An arginine projecting from a helix of CbpM, a chaperone modulatory protein from Gammaproteobacteria, lay against two binding loops of the nanobody that began this design run. All structures and binding effects described here were predicted rather than measured, and they may be mistaken.

Target sequence: MMSTLVRITVSEFCEQEGLSRRTVAELVECDVARPLNEGSAADWQFDATGVHWMKRAIRLQRDFELDWVTVATMIDLLRQRERLLKENQNLRRQLGRFLKSEEH

Starting nanobody: QVQLVESGGGLVQAGGSLRLSCAVSGRTFSDYFYGWFRQAPGKEREFVAGISGRSGFTYVADSAKGRFTISRDNAKNSVYLQMDSLKPEDTALYYCAAVKAGVSGDGDSASAYQYWGQGTQVTVSS

In silico complex, binder last:
């Protein structure tokens, strides 16, 4: 599926998840997600990545009854972990190509 | 704590305009989300519009979209509601409310807000 076909407005997301617009505004201000477009929150749209992190943040808040600042810190750590895992995977592939090259 | 004082209400003819003001004191203005609510006789308090004190981005209830604009002035510690194209249905007591940013809650419901003003009456005559 193309990313342009998985765009959701703030209104659609709020209706889908049973959330207020203030909740989405909190998530954006805490850098959990960035809207694809600038301007009024009423016109914000999010792609699949933004939706993914917002849904994870909402789950953490509901499961642990945390404030949004604490949730955002946890999301930051989860993103960092995913980035480091991908770097590790890439370095292992590069090392594997190097080791195969040196064997031959 | 946070103190909120509304002003600018009054009597206006249908189709007219009013600007409500909310003076905020007691705490750092930019640490809060602000909302305007209204309550008509016999009805529940209803969300109208909200604004972040920090970023200034806004959100407006569907019933007010296109007619009402919320804004803020951090230098004056004030929140404003510009109401245009007023209808008799807009007649209500209008409240300014605040909640500290980062506090989770049930969104735009009145129960999600910590501090409230005493309200300013808006009456729209036909």
């Amino acid at each position: 599926m193309m990313s342009t076909l998985v765009r959701i407005t703030v209104s659609e997301f709020c209706e889908q998840e049973g959330l207020s617009r203030r909740t989405v505004a909190e998530l954006v201000e805490c850098d959990v997600a960035r809207p694809l477009n600038e301007g009024s929150a009423a016109d914000w749209q999010f792609d699949a990545t933004g939706v993914h992190w917002m849904k994870r943040a909402i789950r953490l808040q509901r499961d642990f009854e945390l404030d949004w600042v604490t949730v955002a810190t946890m999301i930051d750590l989860l993103r960092q972990r995913e980035r480091l895992l991908k770097e590790n995977q890439n370095l292992r592939r590069q090392l594997g190509r190097f080791l195969k090259s040196e064997e031959h | 704590q946070v103190q909120l004082v509304e002003s600018g209400g009054g009597l206006v003819q249908a189709g007219g305009s009013l600007r409500l003001s909310c003076a905020v004191s007691g705490r750092t203005f930019s640490d809060y989300f602000y909302g305007w609510f209204r309550q008509a006789p016999g009805k529940e308090r209803e969300f109208v519009a909200g604004i972040s004190g920090r970023s200034g981005f806004t959100y407006v209830a569907d019933s007010a979209k296109g007619r009402f604009t919320i804004s803020r002035d951090n230098a004056k510690n004030s929140v404003y509601l510009q109401m245009d194209s007023l209808k008799p249905e807009d007649t209500a007591l209008y409240y300014c409310a605040a909640v500290k940013a980062g506090v989770s809650g049930d969104g735009d419901s009145a129960s999600a807000y910590q501090y409230w003003g005493q309200g300013t009456q808006v009456t729209v005559s036909s």

Residues are numbered sequentially along each chain, without an antibody numbering scheme. That arginine, the target's Arg22, met the binder's Phe33 in CDR1 and Val99 and Val103 in CDR3. CDR2 also reached it through Tyr59, while Ser52, Arg54 and Ser55 gathered around the target's Glu29. Each variant was compared with the parent sequence, meaning the best nanobody at that point.

The first variant, p.Arg54Tyr + p.Tyr59Asp, was computed to be strongly unfavorable. Arg54 had formed a salt bridge with the target's Glu29, and Tyr59 had rested against target residues Arg21 and Arg22. The mutations removed a positive charge at one site and an aromatic ring at the other. No reliable binding position emerged, and either change could have been responsible.

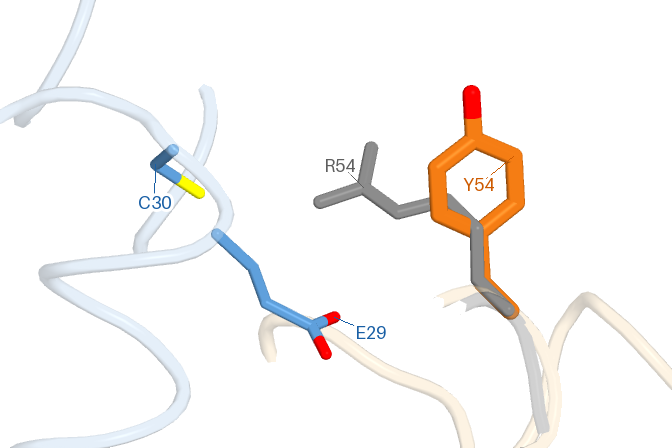
The p.Arg54Tyr mutation laid onto the parent's pose, with the old side chain gray, the new one orange, and target residues Glu29 and Cys30 blue. Each close-up shows one of several predicted models, with close polar atoms joined by dashes; only those that persist from model to model count as bonds in the text.

The combination p.Arg54Tyr + p.Ala101Ser + p.Ser104Pro was expected to hurt badly. In CDR3, Ala101 had only grazed the target's Glu26, while Ser104 had hydrogen-bonded to its Gln61 and leaned on its Trp68. The new complex was too uncertain to interpret, though the recurrence of Tyr54 made that residue a suspect.

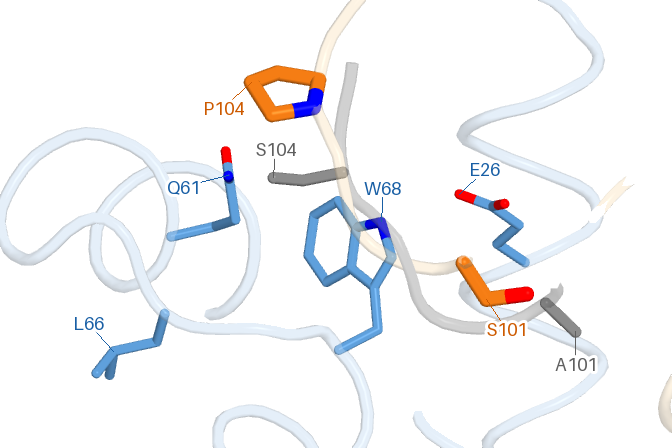
The p.Ser104Pro and p.Ala101Ser mutations with target residues Glu26, Gln61, Leu66 and Trp68.

Next came p.Thr58Gln + p.Ser104Pro, which was computed to be favorable and became the parent sequence. Position 58 lost its backbone hydrogen bond with the target's Ala41 and kept no consistent contact. Pro104 gave up serine's hydrogen bond but nestled against the target's Gln61, Asp67 and Trp68, and the binder's Gly107 gained a backbone hydrogen bond to the target's Ser20. Proline restricts backbone motion and may have steadied the loop, although its effect was not isolated.

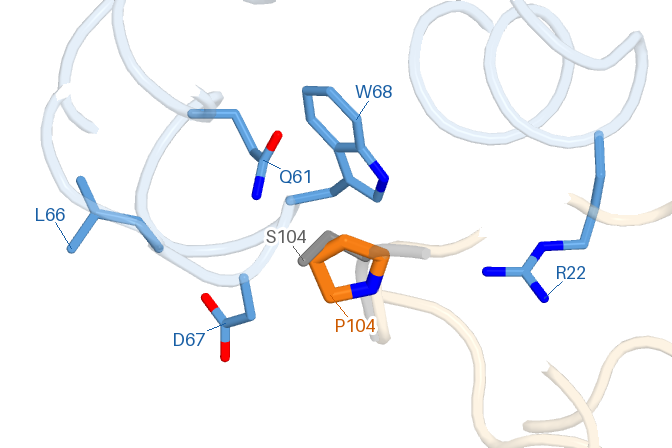
The p.Ser104Pro mutation among target residues Arg22, Gln61, Asp67 and Trp68.

The variant p.Pro104His + p.Gly107Glu was expected to hurt considerably, and it could not be placed on the target with confidence. Histidine put a larger, polar ring where proline had fitted beside the target's Trp68. Glutamate added a charged side chain where the binder's backbone had approached the target's Ser20. Either might have distorted CDR3.

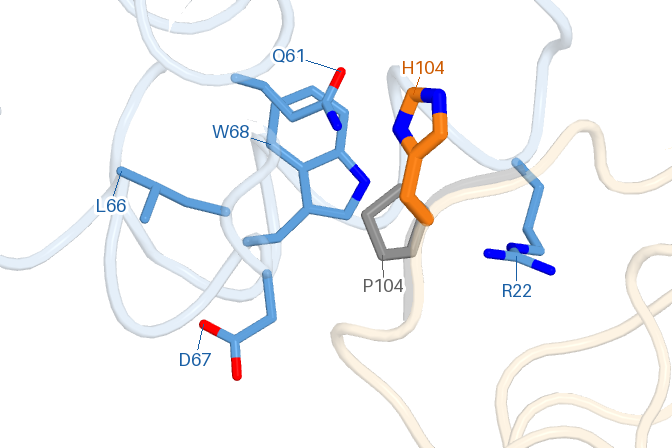
The p.Pro104His mutation overlaid on the parent's pose near target residues Gln61, Asp67 and Trp68.

With p.Val103Ile + p.Pro104Ser, the result was computed to be unfavorable. Ser104 hydrogen-bonded to the target's Gln61 and the backbone of its Leu66, but lost proline's contact with Asp67. Ile103 only brushed the target and lacked the backbone hydrogen bond that valine had made to Arg22 there. The new polar contacts apparently did not repay those losses.

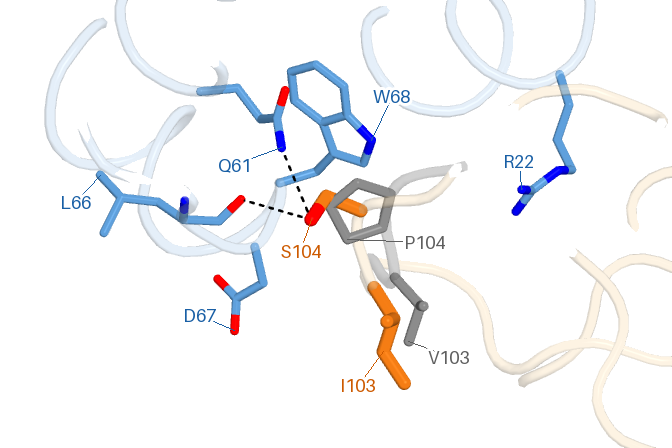
The p.Pro104Ser and p.Val103Ile mutations with target residues Arg22, Gln61, Leu66 and Trp68.

The pair p.Val103Glu + p.Asp106Leu was computed to be highly unfavorable. Val103 had engaged the target's Arg22 through its backbone, and Asp106 had scarcely reached the target's Ser20. A glutamate near an arginine can look attractive, but a salt bridge needs suitable geometry as well as opposite charges. With no dependable model of the complex, the cause stayed unclear.

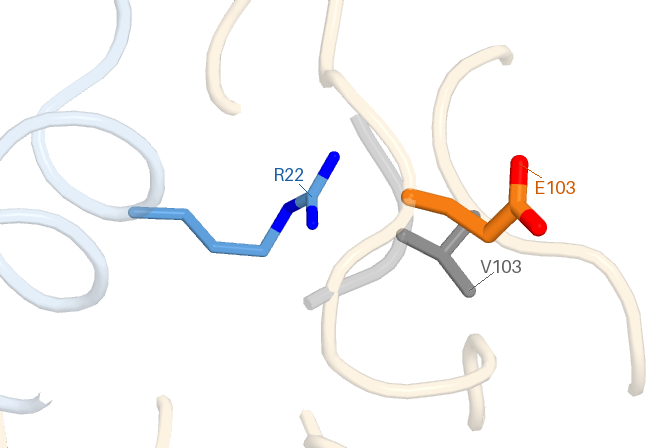
The p.Val103Glu mutation beside the target's Arg22.

Introducing p.Phe57Leu + p.Pro104Trp was expected to hurt. Phe57 had covered the target's Arg21, Ala25, Ala41 and Trp44, whereas the smaller leucine reached only Ala25 and Trp44. Trp104 lay against the target's Thr23 and Gln61, giving up Asp67 and Trp68. The binder also lost Gly102's backbone hydrogen bond with Trp68 and Phe33's contact with the target's Glu29, suggesting a disturbance that spread beyond the mutated sites.

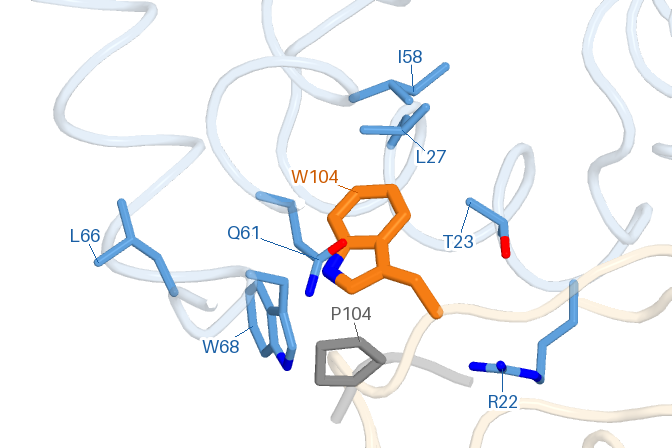
The p.Pro104Trp mutation among target residues Thr23, Leu27, Ile58, Gln61 and Trp68.

In CDR2, p.Ser52Lys + p.Arg54Tyr was computed to be very unfavorable. Ser52 had hydrogen-bonded to the target's Glu29, which Arg54 only skimmed in this parent sequence. Lysine offered a complementary charge but may have been too long for serine's place. No trustworthy binding position was found, as with the earlier variants carrying Tyr54, so lysine could not be singled out.

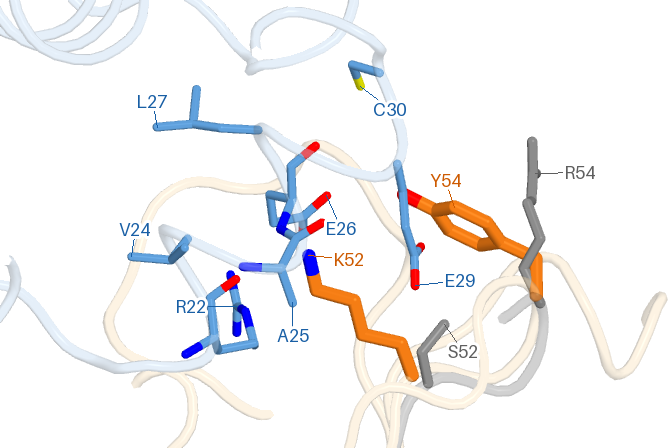
The p.Arg54Tyr and p.Ser52Lys mutations laid onto the parent's pose near target residues Ala25, Glu26, Glu29 and Cys30.

The variant p.Lys100His + p.Pro104Tyr was expected to hurt severely and left the complex poorly defined. Lys100 had made only glancing contact with the target's Glu26, while Pro104 had sat against its Gln61, Asp67 and Trp68. After histidine and tryptophan, tyrosine added to the impression that aromatic rings suited position 104 poorly, though each came with another mutation.

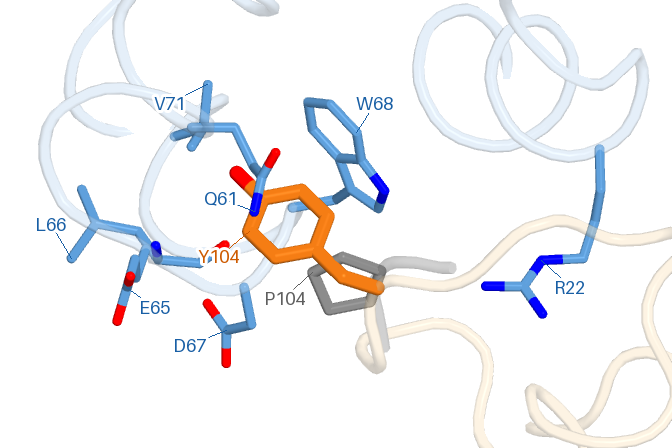
The p.Pro104Tyr mutation superimposed on the parent's pose with target residues Gln61, Leu66, Asp67 and Trp68.

The pairing p.Phe57Tyr + p.Pro104Ser was computed to be unfavorable. Tyr57 stayed against the target's Ala25, Ala41 and Trp44 but lost Arg21. Ser104 regained its hydrogen bond to the target's Gln61 and again let go of Asp67. Elsewhere, the binder's Asp108 met the target's Ser20, and its Phe33 parted from the target's Glu29. Both returns to serine had fallen short, consistent with a preference for proline.

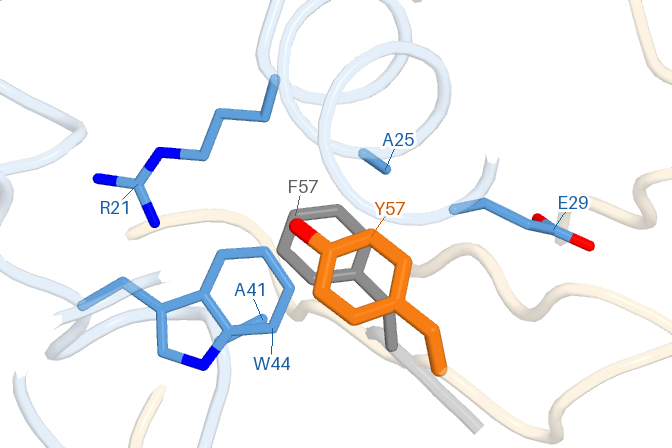
The p.Phe57Tyr mutation with target residues Arg21, Ala25, Ala41 and Trp44.

The variant p.Gln58Thr + p.Tyr59Asp + p.Ala101Ser was expected to help, and all three mutations were carried forward. Tyr59 had lain against the target's Arg21 and Arg22, whereas Asp59 formed a salt bridge with Arg21. Thr58 and Ser101 touched the target only lightly. The binder's Lys100 gained a backbone hydrogen bond to Arg22 and its Asp106 settled against the target's Ser20, while Phe33 lost contact with target residues Ala25, Glu26 and Glu29. Charge pairing was a plausible reason for the gain. Every companion of Tyr54 in the first two variants had now been accepted, deepening suspicion of that tyrosine.

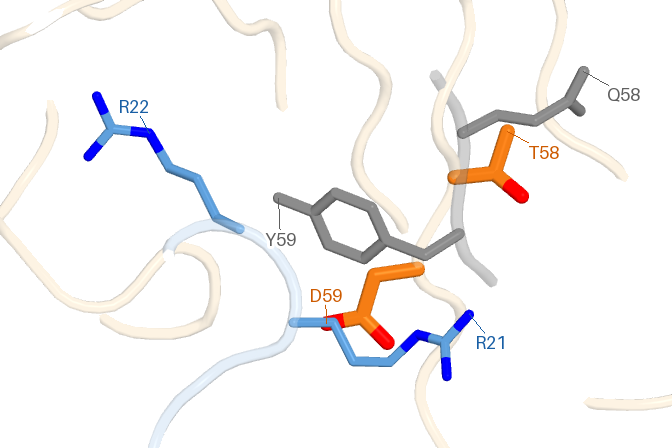
The p.Tyr59Asp and p.Gln58Thr mutations beside target residues Arg21 and Arg22.

On this parent sequence, p.Asp59Tyr + p.Ser101Gly was computed to be strongly unfavorable, with no credible placement on the target. It removed the charge that paired with the target's Arg21, along with a serine lying loosely by its Arg22, Glu26 and Glu29. Because Tyr59 had been tolerated earlier, extra loop flexibility from glycine may have contributed.

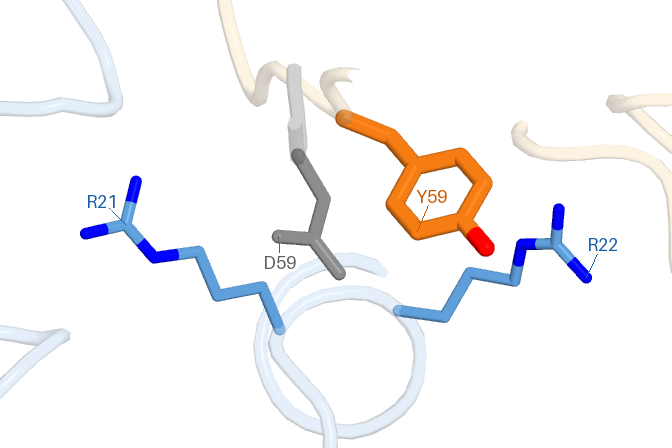
The p.Asp59Tyr mutation with target residues Arg21 and Arg22.

Together, p.Ser52Thr + p.Asp59Ser + p.Asp106Asn were expected to hurt greatly. Threonine added a methyl group beside the hydroxyl that had bonded to the target's Glu29. The other mutations removed negative charges next to the target's Arg21 and Ser20. These modest chemical changes touched separate parts of the interface at once, and the resulting model was too doubtful to show which mattered.

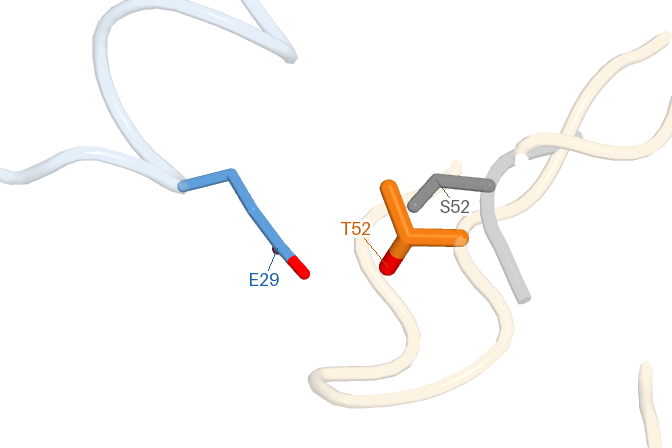
The p.Ser52Thr mutation next to the target's Glu29.

For p.Ser55Trp + p.Pro104Ile, the outcome was computed to be highly unfavorable, and the binding position was unresolved. Ser55 had hydrogen-bonded to the target's Glu29 at close range, a role that bulky tryptophan probably could not fill. Isoleucine kept position 104 nonpolar but lacked the ring that may have shaped the loop against the target's Asp67 and Trp68.

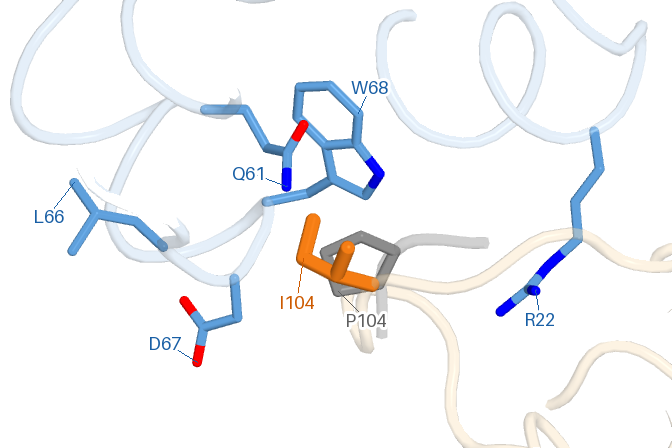
The p.Pro104Ile mutation among target residues Gln61, Leu66, Asp67 and Trp68.

The variant p.Gly102Leu + p.Gly107Ser was expected to hurt badly. Both glycines had hydrogen-bonded through their backbones, Gly102 to the target's Glu26 and Trp68 and Gly107 to its Ser20. Glycine permits close approaches and turns that other residues resist, so side chains may have obstructed the fit. No reliable structure was available to confirm this.

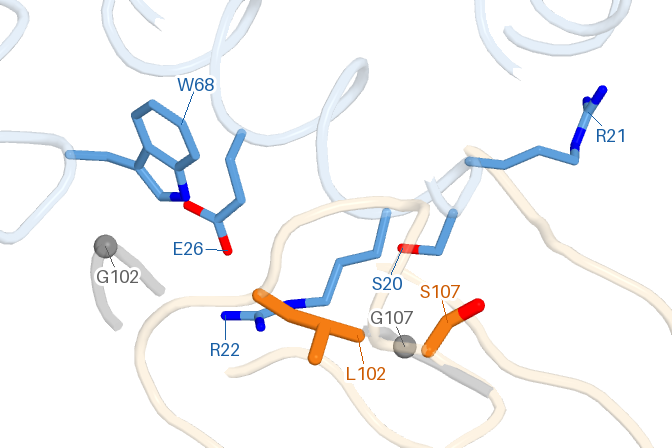
The p.Gly102Leu and p.Gly107Ser mutations overlaid on the parent's pose with target residues Ser20, Arg22, Glu26 and Trp68.

The pair p.Phe33Trp + p.Asp108Gln was computed to be favorable and was kept. Trp33 rested on the target's Arg22 as phenylalanine had, and its broader ring may have suited the arginine's flat, charged end better. Gln108, like aspartate, hardly reached the target's Ser20. The binder's Thr58 gained a backbone hydrogen bond to the target's Arg21, and Val99 met Arg22 again, while Phe57 and Asp106 lost contact with the target's Ala41 and Ser20, respectively. Neither mutation could be credited alone.

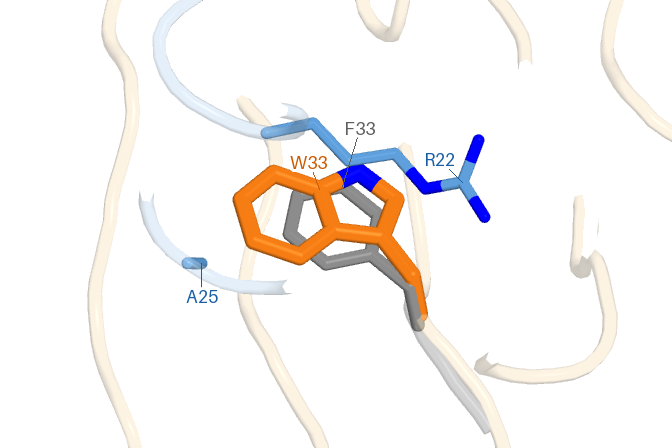
The p.Phe33Trp mutation beside target residues Arg22 and Ala25.

That variant was the best of the run and was computed to be far more favorable than the start. Its net changes were p.Phe33Trp + p.Tyr59Asp + p.Ala101Ser + p.Ser104Pro + p.Asp108Gln.

Final nanobody: QVQLVESGGGLVQAGGSLRLSCAVSGRTFSDYWYGWFRQAPGKEREFVAGISGRSGFTDVADSAKGRFTISRDNAKNSVYLQMDSLKPEDTALYYCAAVKSGVPGDGQSASAYQYWGQGTQVTVSS

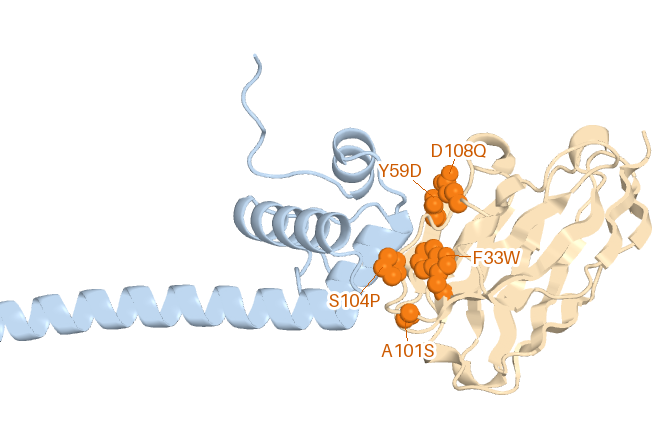
The whole final complex, with the target pale blue, the binder pale orange, and side chains that differ from the start as orange spheres.

The predictions favored a binder that surrounded the target's Arg22, using a broad aromatic ring at position 33, Val99 alongside, and backbone hydrogen bonds from Lys100, Val103 and Gly105. Shape seemed central in CDR3, with glycines at 102 and 107 and a compact proline at 104 against the target's Gln61, Asp67 and Trp68. In CDR2, they favored small serines at 52 and 55 and arginine at 54 around the target's Glu29, and phenylalanine at 57 over its Val10, Ala25 and Trp44. Aspartate at 59 appeared to suit the target's Arg21, although the final model showed contact without the earlier salt bridge.

The changes to avoid were tyrosine at 54, larger residues at 52, 55 or 104, replacements for Val103, and side chains on Gly102 or Gly107. Because mutations always came in groups, each of these preferences remained an inference from the combinations modelled.